Designing a minibinder for Expansin-A21

How can a helical protein cover exposed aromatic and aliphatic side chains while satisfying the acids, amides and backbone groups among them? This site on Expansin-A21 from Arabidopsis thaliana poses that problem to an 80-residue minibinder. Every structure and outcome here reflects a computed view of the interface, not a laboratory measurement.

Target sequence: ANVAAAPGTNGLDTAWYDARAAYYGDIHGGGTELEGACGYGDLNKHGYGLATAALSTALFNSGASCGACYEIMCSPNPQGCLSGSIKITATDLCPPGSAWCYLPNKHFDLSLPMFIKIAQVKAKMVPVRYRRVPCAKTGGVKFEVKGNPNILTILPYNVGGAGDIIAVSAKGSKTAWVVMSRYWGQNWTTNVNLTGQSVSLRVTTSDGITKDFTDVMPASWGFGQTFDGKTNF

Starting binder: MAPEPWEIEQRREVEELRKKFKEKRKNFDEKEAIREFEEIQDRYFNKYGGSPFLERLLKLNRELHEEFYAFARQIRREQQ

Modelled complex:
Amino acid sequence: ANVAAAPGTNGLDTAWYDARAAYYGDIHGGGTELEGACGYGDLNKHGYGLATAALSTALFNSGASCGACYEIMCSPNPQGCLSGSIKITATDLCPPGSAWCYLPNKHFDLSLPMFIKIAQVKAKMVPVRYRRVPCAKTGGVKFEVKGNPNILTILPYNVGGAGDIIAVSAKGSKTAWVVMSRYWGQNWTTNVNLTGQSVSLRVTTSDGITKDFTDVMPASWGFGQTFDGKTNF
Amino acid sequence: MAPEPWEIEQRREVEELRKKFKEKRKNFDEKEAIREFEEIQDRYFNKYGGSPFLERLLKLNRELHEEFYAFARQIRREQQ
């Protein structure tokens, strides 16, 4: 059973935990906007920008952590740390063998512009504390439709609240609810044929909140389109 | 459980793709590499994604996605 979150925290466990952070890319964020293991594609096009992180295997949780938001601060010490904190969204995996990402290590690999807000560049890697925080998003959840007639794939993005998703279901106008499977990252899939039907989507975020996006895909929907859910978490 | 022959072949195709793009060194085109990788994944999903293979395919495809994006990330780091 889940432990209830503390009051006033939007249902998230916001306790501080220890990890490490390093950086990659250039001073302008070059090299960090590219596609990652969460499936969000071009991070600028999908609205994530540079305030993102690649998570070590211990934190990535096989894609379940995609979209989760974290506040990160350098652990107090007189060398290497700057005051303050940053907020980032998990968008990628930092695999074993690169940086400090071996199991069981908890590590955030940050864009350089984000790293230098909490640490001196010459430190290269610093101990940090991190906590889950709500994802601040504007507008509705977006649903990018991928795949082909044999495989419907949905990428929910711009997800507020907890940010990370634990369940997605789809309902065609002529079907019952169909539980979708996580394909990879934040891509969810079904091989039930829903072409030619309007589609409703049901999304449950990691804090247990479920929302229905009724007929968010009209019967005329096509692959490659993105639909606005109009509400958010 | 022993892998199905198609699982072995899918891993082989992805490994050959990694070799192809690693040999490009500083000419590595990440977008093209990802496009070719996804074409492989979609082909196997289309062919083997039905019951009884769906769960096995999802597990394999997830693993290969994580490995390939890690490969792409590593090449980006080596070019810095």

Each mutant is built on the baseline, the best design so far, and compared with it. All substitutions are in the binder.

1. Problem: What does p.Glu30Phe do in helix 2? Solution: Predicted binding is weaker. The glutamate rests against target Leu34, whereas the ring meets target Glu35, and binder contacts with target Phe60 and Ala37 disappear. A nonpolar ring may be a poor partner for that acid.

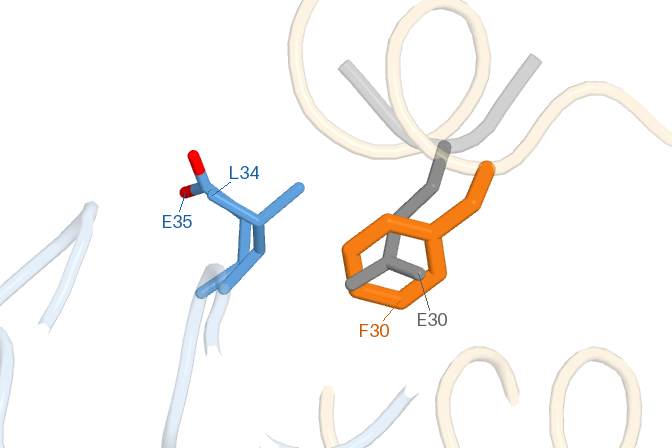
The p.Glu30Phe site, with the old side chain gray, the new one orange, and target Leu34 and Glu35 blue. Here and below, any dashes link polar atoms that lie close in one sampled model; some don't hold up in repeat predictions, and the text doesn't count them.

2. Problem: How does p.Arg73His fare in helix 3? Solution: It is expected to enhance affinity and joins the baseline. Arginine's salt bridges to target Asp92 and Asp109 go, but histidine keeps target Tyr24, adds packing against Cys94 and Pro95, and hydrogen-bonds to Asp109. Binder Arg76 also gains target Tyr24 and the Glu35 backbone. A compact polar ring seems to suit this mixed surface.

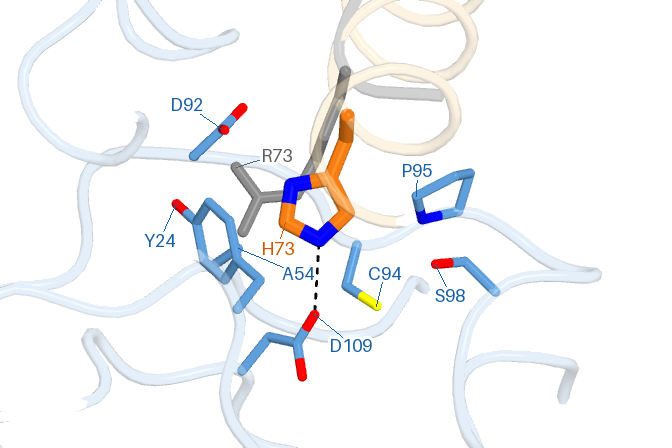
The p.Arg73His site with target Tyr24, Asp92, Cys94, Pro95 and Asp109.

3. Problem: What follows from p.Arg62Leu + p.Ala70Leu in helix 3? Solution: A large predicted loss. In the baseline, the arginine hydrogen-bonds to the target's Arg182 backbone and the alanine touches target Pro95. The mutant cannot be placed reliably, so its contacts offer no explanation.

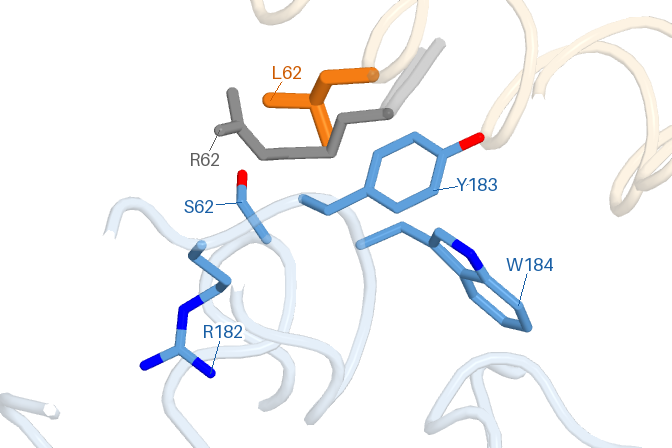
The p.Arg62Leu site with target Arg182, Tyr183 and Trp184.

4. Problem: What about p.Lys31Arg + p.His65Leu, in helices 2 and 3? Solution: The modelled interaction gets much weaker. Arginine adds salt bridges to target Glu35 and Asp42, but leucine gives up histidine's packing with target Tyr183 and hydrogen bond to Trp184. Binder His73 also loses its bond to target Asp109. These losses may outweigh the new charge pairs.

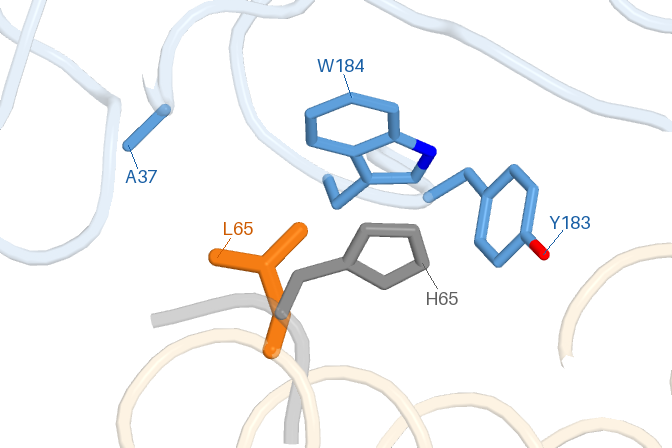
The p.His65Leu site with target Ala37, Tyr183 and Trp184.

5. Problem: How does p.Gly50Trp, in the loop between those helices, compare? Solution: It comes out far behind in the prediction. Glycine has no steady partner, and tryptophan reaches target Asn150, but binder His73 loses target Cys94 and Asp109. Replacing a flexible glycine may shift how the binder sits.

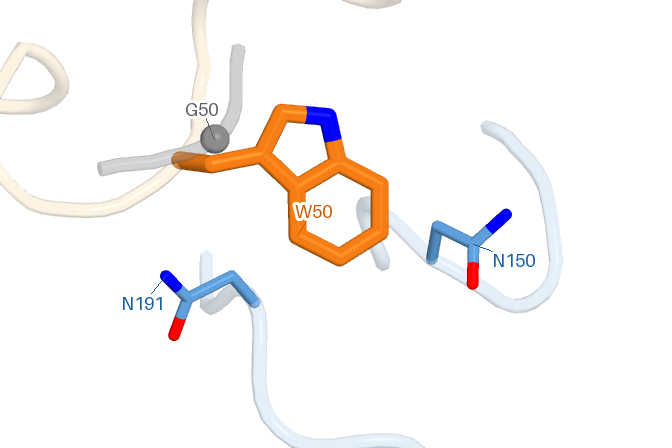
The p.Gly50Trp site with target Asn150 and Asn191.

6. Problem: What happens with p.Leu58Ile + p.Arg62Leu in helix 3? Solution: Predicted binding is much weaker. Position 58 trades target Tyr183 and Thr189 for Ser181. Binder Leu62 still touches target Trp184, but its side chain cannot hydrogen-bond to the Arg182 backbone. Either change could be responsible.

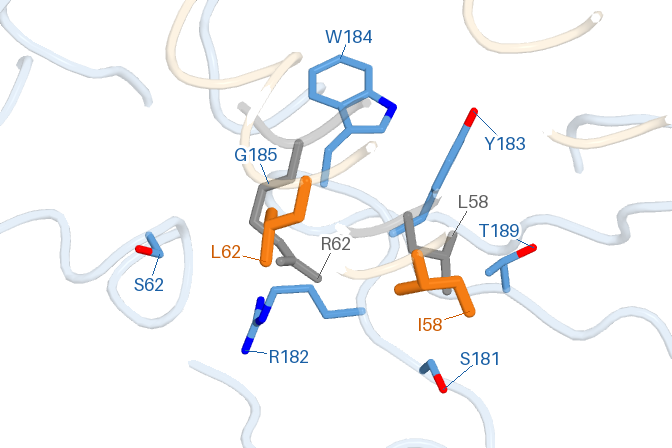
The p.Leu58Ile + p.Arg62Leu sites with target Ser181, Arg182, Tyr183, Trp184 and Thr189.

7. Problem: Where does p.Arg62Tyr + p.His73Ile leave helix 3? Solution: The pair is expected to reduce affinity sharply. It replaces side chains that hydrogen-bond to the target's Arg182 backbone and Asp109. With no dependable pose for the mutant, the cause remains uncertain.

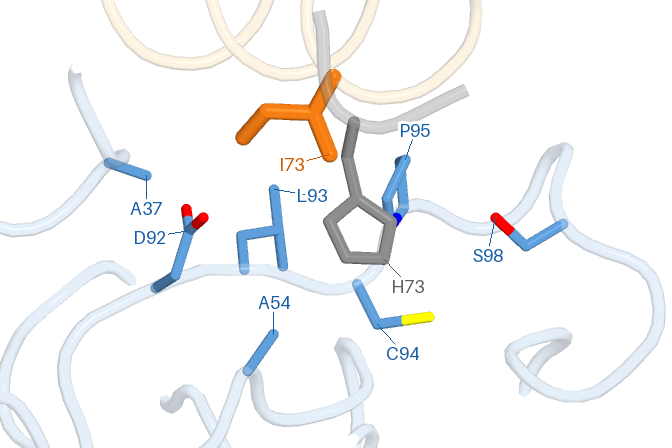
The p.His73Ile site with target Asp92, Cys94 and Pro95.

8. Problem: What does p.Asn46His + p.His65Leu do across helices 2 and 3? Solution: The predicted loss is large. Hydrogen bonds to target Asn148 and Trp184, respectively, give way to packing alone, and binder His73 loses its bond to target Asp109. Touching these partners may not replace bonding to them.

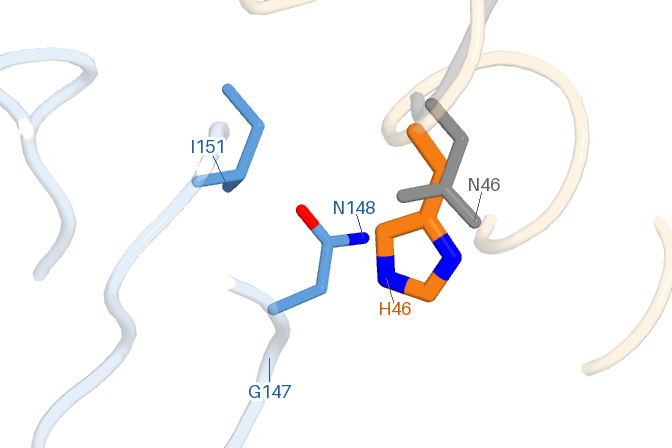
The p.Asn46His site with target Gly147, Asn148 and Ile151.

9. Problem: How does p.Leu54Ile + p.Glu66Arg fare in helix 3? Solution: It falls far behind in the prediction. Isoleucine settles against target Ile151, which leucine only grazes, but arginine abandons glutamate's contact with target Phe60. Binder His73 also loses packing with target Cys94 and Asp109, suggesting a wider disturbance.

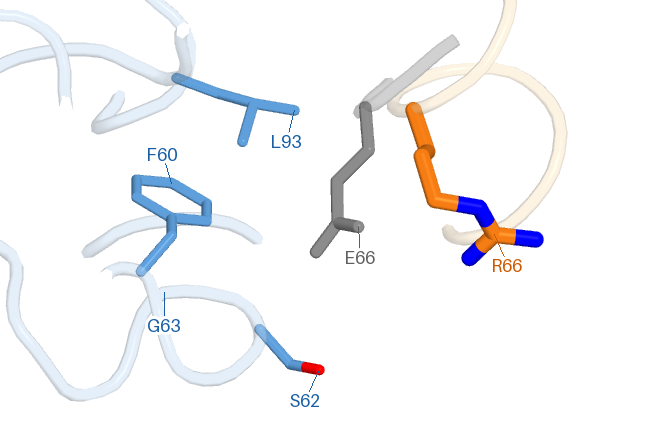
The p.Glu66Arg site with target Phe60, Ser62 and Leu93.

10. Problem: What comes of p.Lys31Tyr + p.Asn46Gln in helix 2? Solution: The modelled interaction weakens greatly. Tyrosine lies against target Leu34 and Glu35, where lysine makes little contact, but the longer amide loses the hydrogen bond to target Asn148. Binder His73 loses its bond to target Asp109, which may also contribute.

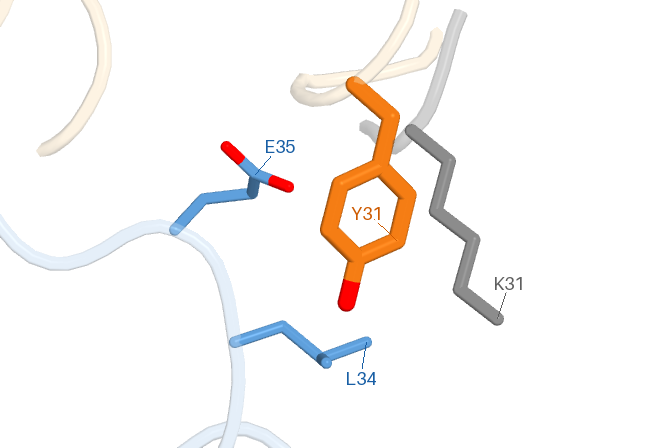
The p.Lys31Tyr site with target Leu34 and Glu35.

11. Problem: And p.Asn46Glu + p.Leu58Asn, in helices 2 and 3? Solution: Predicted binding is far weaker. Glutamate only brushes target Asn148, losing the hydrogen bond, while position 58 keeps target Tyr183 but loses Thr189. The missing bond or the reduced nonpolar packing could explain this.

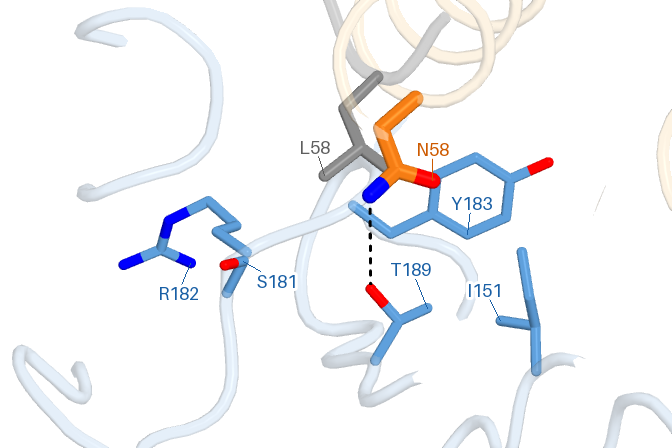
The p.Leu58Asn site with target Ile151, Tyr183 and Thr189.

12. Problem: What is the effect of p.Glu38Trp + p.His65Tyr, in the same two helices? Solution: A large predicted loss. Tryptophan removes a like charge near target Glu35 and reaches Trp184. However, position 65 leaves target Tyr183 and Trp184 for Ala37, and binder Tyr69 loses Trp184 too. The larger rings may displace useful contacts.

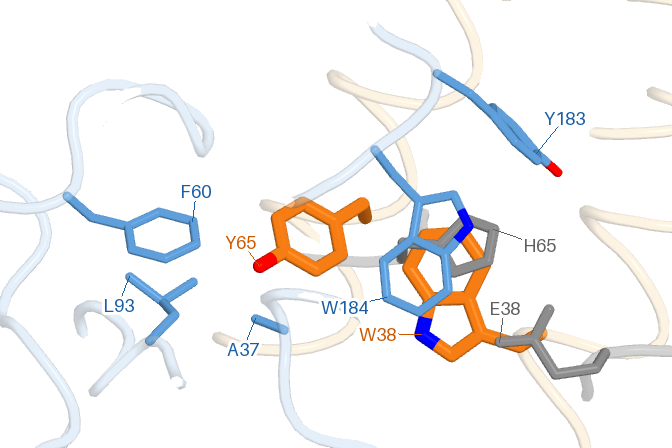
The p.Glu38Trp + p.His65Tyr sites with target Ala37, Tyr183 and Trp184.

13. Problem: How does p.Phe45Trp + p.Ala70Trp, again in helices 2 and 3, compare? Solution: It is expected to reduce affinity greatly. Position 45 exchanges target Tyr183 for Thr189, while position 70 stays on target Pro95. Hydrogen bonds from binder Asn46 and His73 to target Asn148 and Asp109 vanish, perhaps because the added bulk shifts both helices.

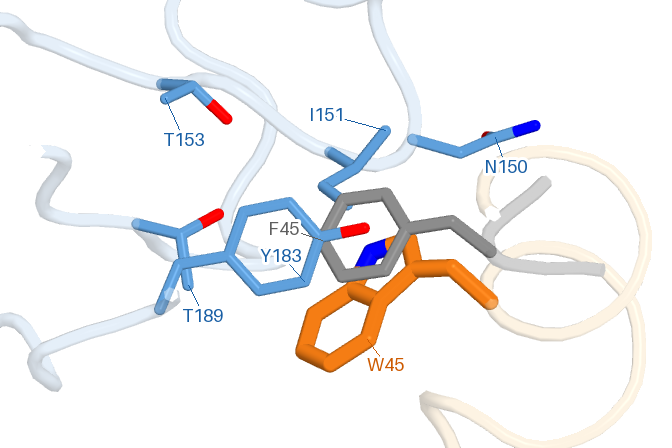
The p.Phe45Trp site with target Ile151, Tyr183 and Thr189.

14. Problem: What happens with p.Phe45Lys + p.Leu54Phe, in helices 2 and 3? Solution: Predicted binding is stronger, and both substitutions enter the baseline. Lysine preserves contact with target Ile151 and Tyr183, presumably through its hydrocarbon stem. Binder Phe54 covers target Ile151, Thr190 and Asn191, a patch leucine scarcely reaches. That coverage plausibly helps, though neither substitution is tested alone.

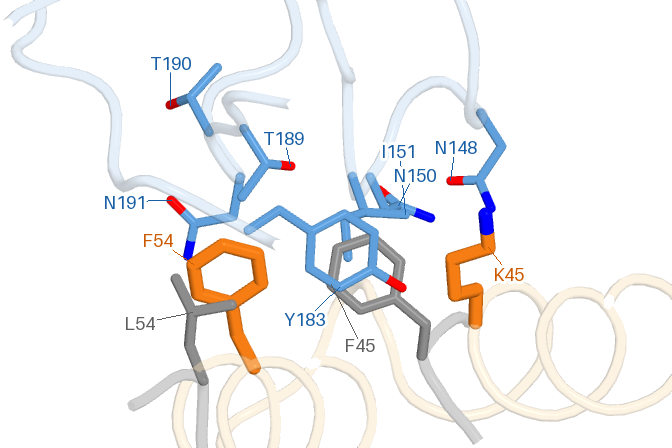
The p.Phe45Lys + p.Leu54Phe sites with target Ile151, Tyr183, Thr190 and Asn191.

15. Problem: What follows from p.Leu58Val + p.Asn61Gln in helix 3? Solution: A predicted gain, making this the baseline. Valine retains target Tyr183 and Thr189, and glutamine retains the hydrogen bond to Tyr183, so their own contacts do not explain it. Binder Phe54 adds target Thr189 and binder Arg76 adds target Leu34, suggesting a subtly improved fit.

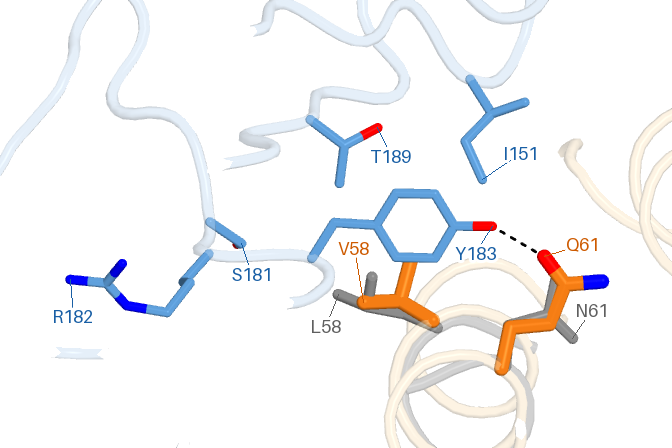
The p.Leu58Val + p.Asn61Gln sites with target Ile151, Tyr183 and Thr189.

16. Problem: What does p.Phe54Ala + p.Tyr69Gln do in helix 3? Solution: The modelled interaction gets much weaker. Of phenylalanine's broad patch, alanine keeps only a faint touch on target Asn191. Glutamine holds target Gly36 and Ala37 but loses Trp184 and the hydrogen bond to Glu35. Removing either ring could account for the outcome.

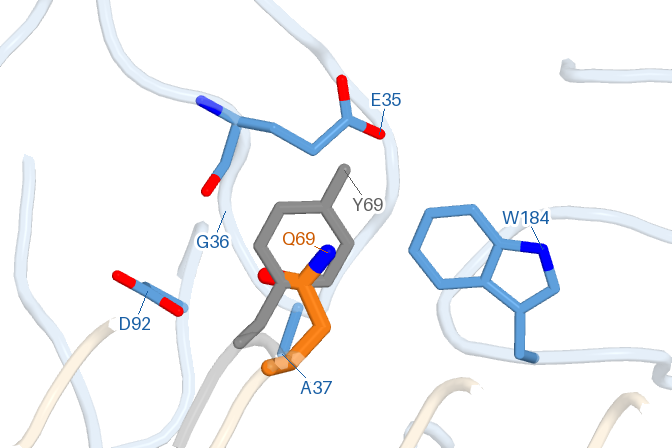
The p.Tyr69Gln site with target Glu35, Gly36, Ala37 and Trp184.

17. Problem: How does p.Ile34Lys fare in helix 2? Solution: Predicted binding is about the same, so the baseline stands. Lysine forms a salt bridge with target Glu35, which isoleucine only skims. The cost of shedding water from both charges may offset their attraction.

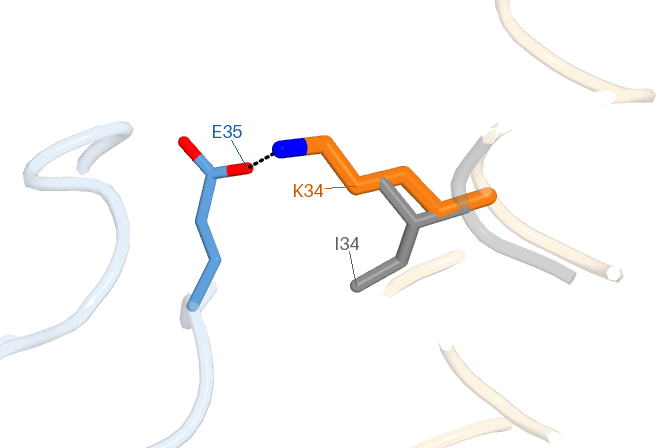
The p.Ile34Lys site with target Glu35.

The best design overall carries p.Phe45Lys + p.Leu54Phe + p.Leu58Val + p.Asn61Gln + p.Arg73His. It comes out far ahead of the starting binder in the prediction, with a confidently modelled interface.

Final binder: MAPEPWEIEQRREVEELRKKFKEKRKNFDEKEAIREFEEIQDRYKNKYGGSPFFERLVKLQRELHEEFYAFAHQIRREQQ

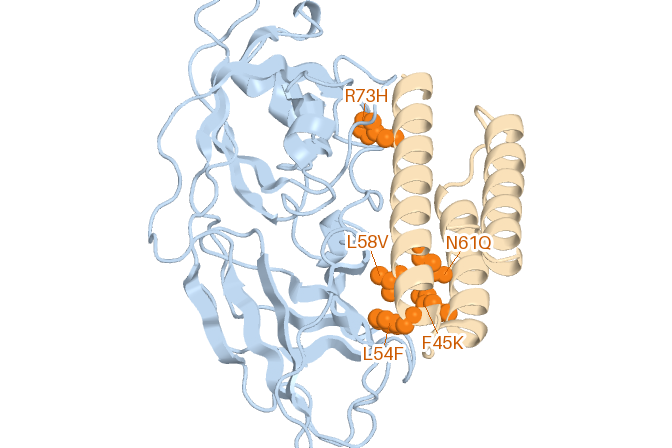
The whole final complex, with the target pale blue, the binder pale orange and side chains that differ from the start as orange spheres.

What does this target want from a binder? The predictions favor an interface carried mainly by helix 3. At one end, they favor an aromatic ring at binder position 54 over target Ile151 and Thr189 to Asn191, with a compact valine at 58 and a hydrogen-bonding glutamine at 61 against target Tyr183. Helix 2 assists with Lys45 against target Ile151 and the short amide of Asn46 bonded to target Asn148.

In the middle, they favor side chains that both pack and hydrogen-bond: binder Arg62 at the target's Arg182 backbone, binder His65 at target Trp184, and binder Tyr69 between target Trp184 and Glu35. Further along, small binder Ala70 meets target Pro95, and binder Arg76 and Arg77 pair with target Asp92 and Asp109. Binder His73, a compact polar ring beside those acids, is the only predicted gain traced to a single substitution; most other preferences rest on paired changes or contacts alone.

The predictions argue against bulky rings at binder positions 30 and 50, and against combinations that sacrifice the hydrogen bonds at 46, 62, 65 or 73. A new contact at the edge, even a salt bridge, does not ensure a predicted gain.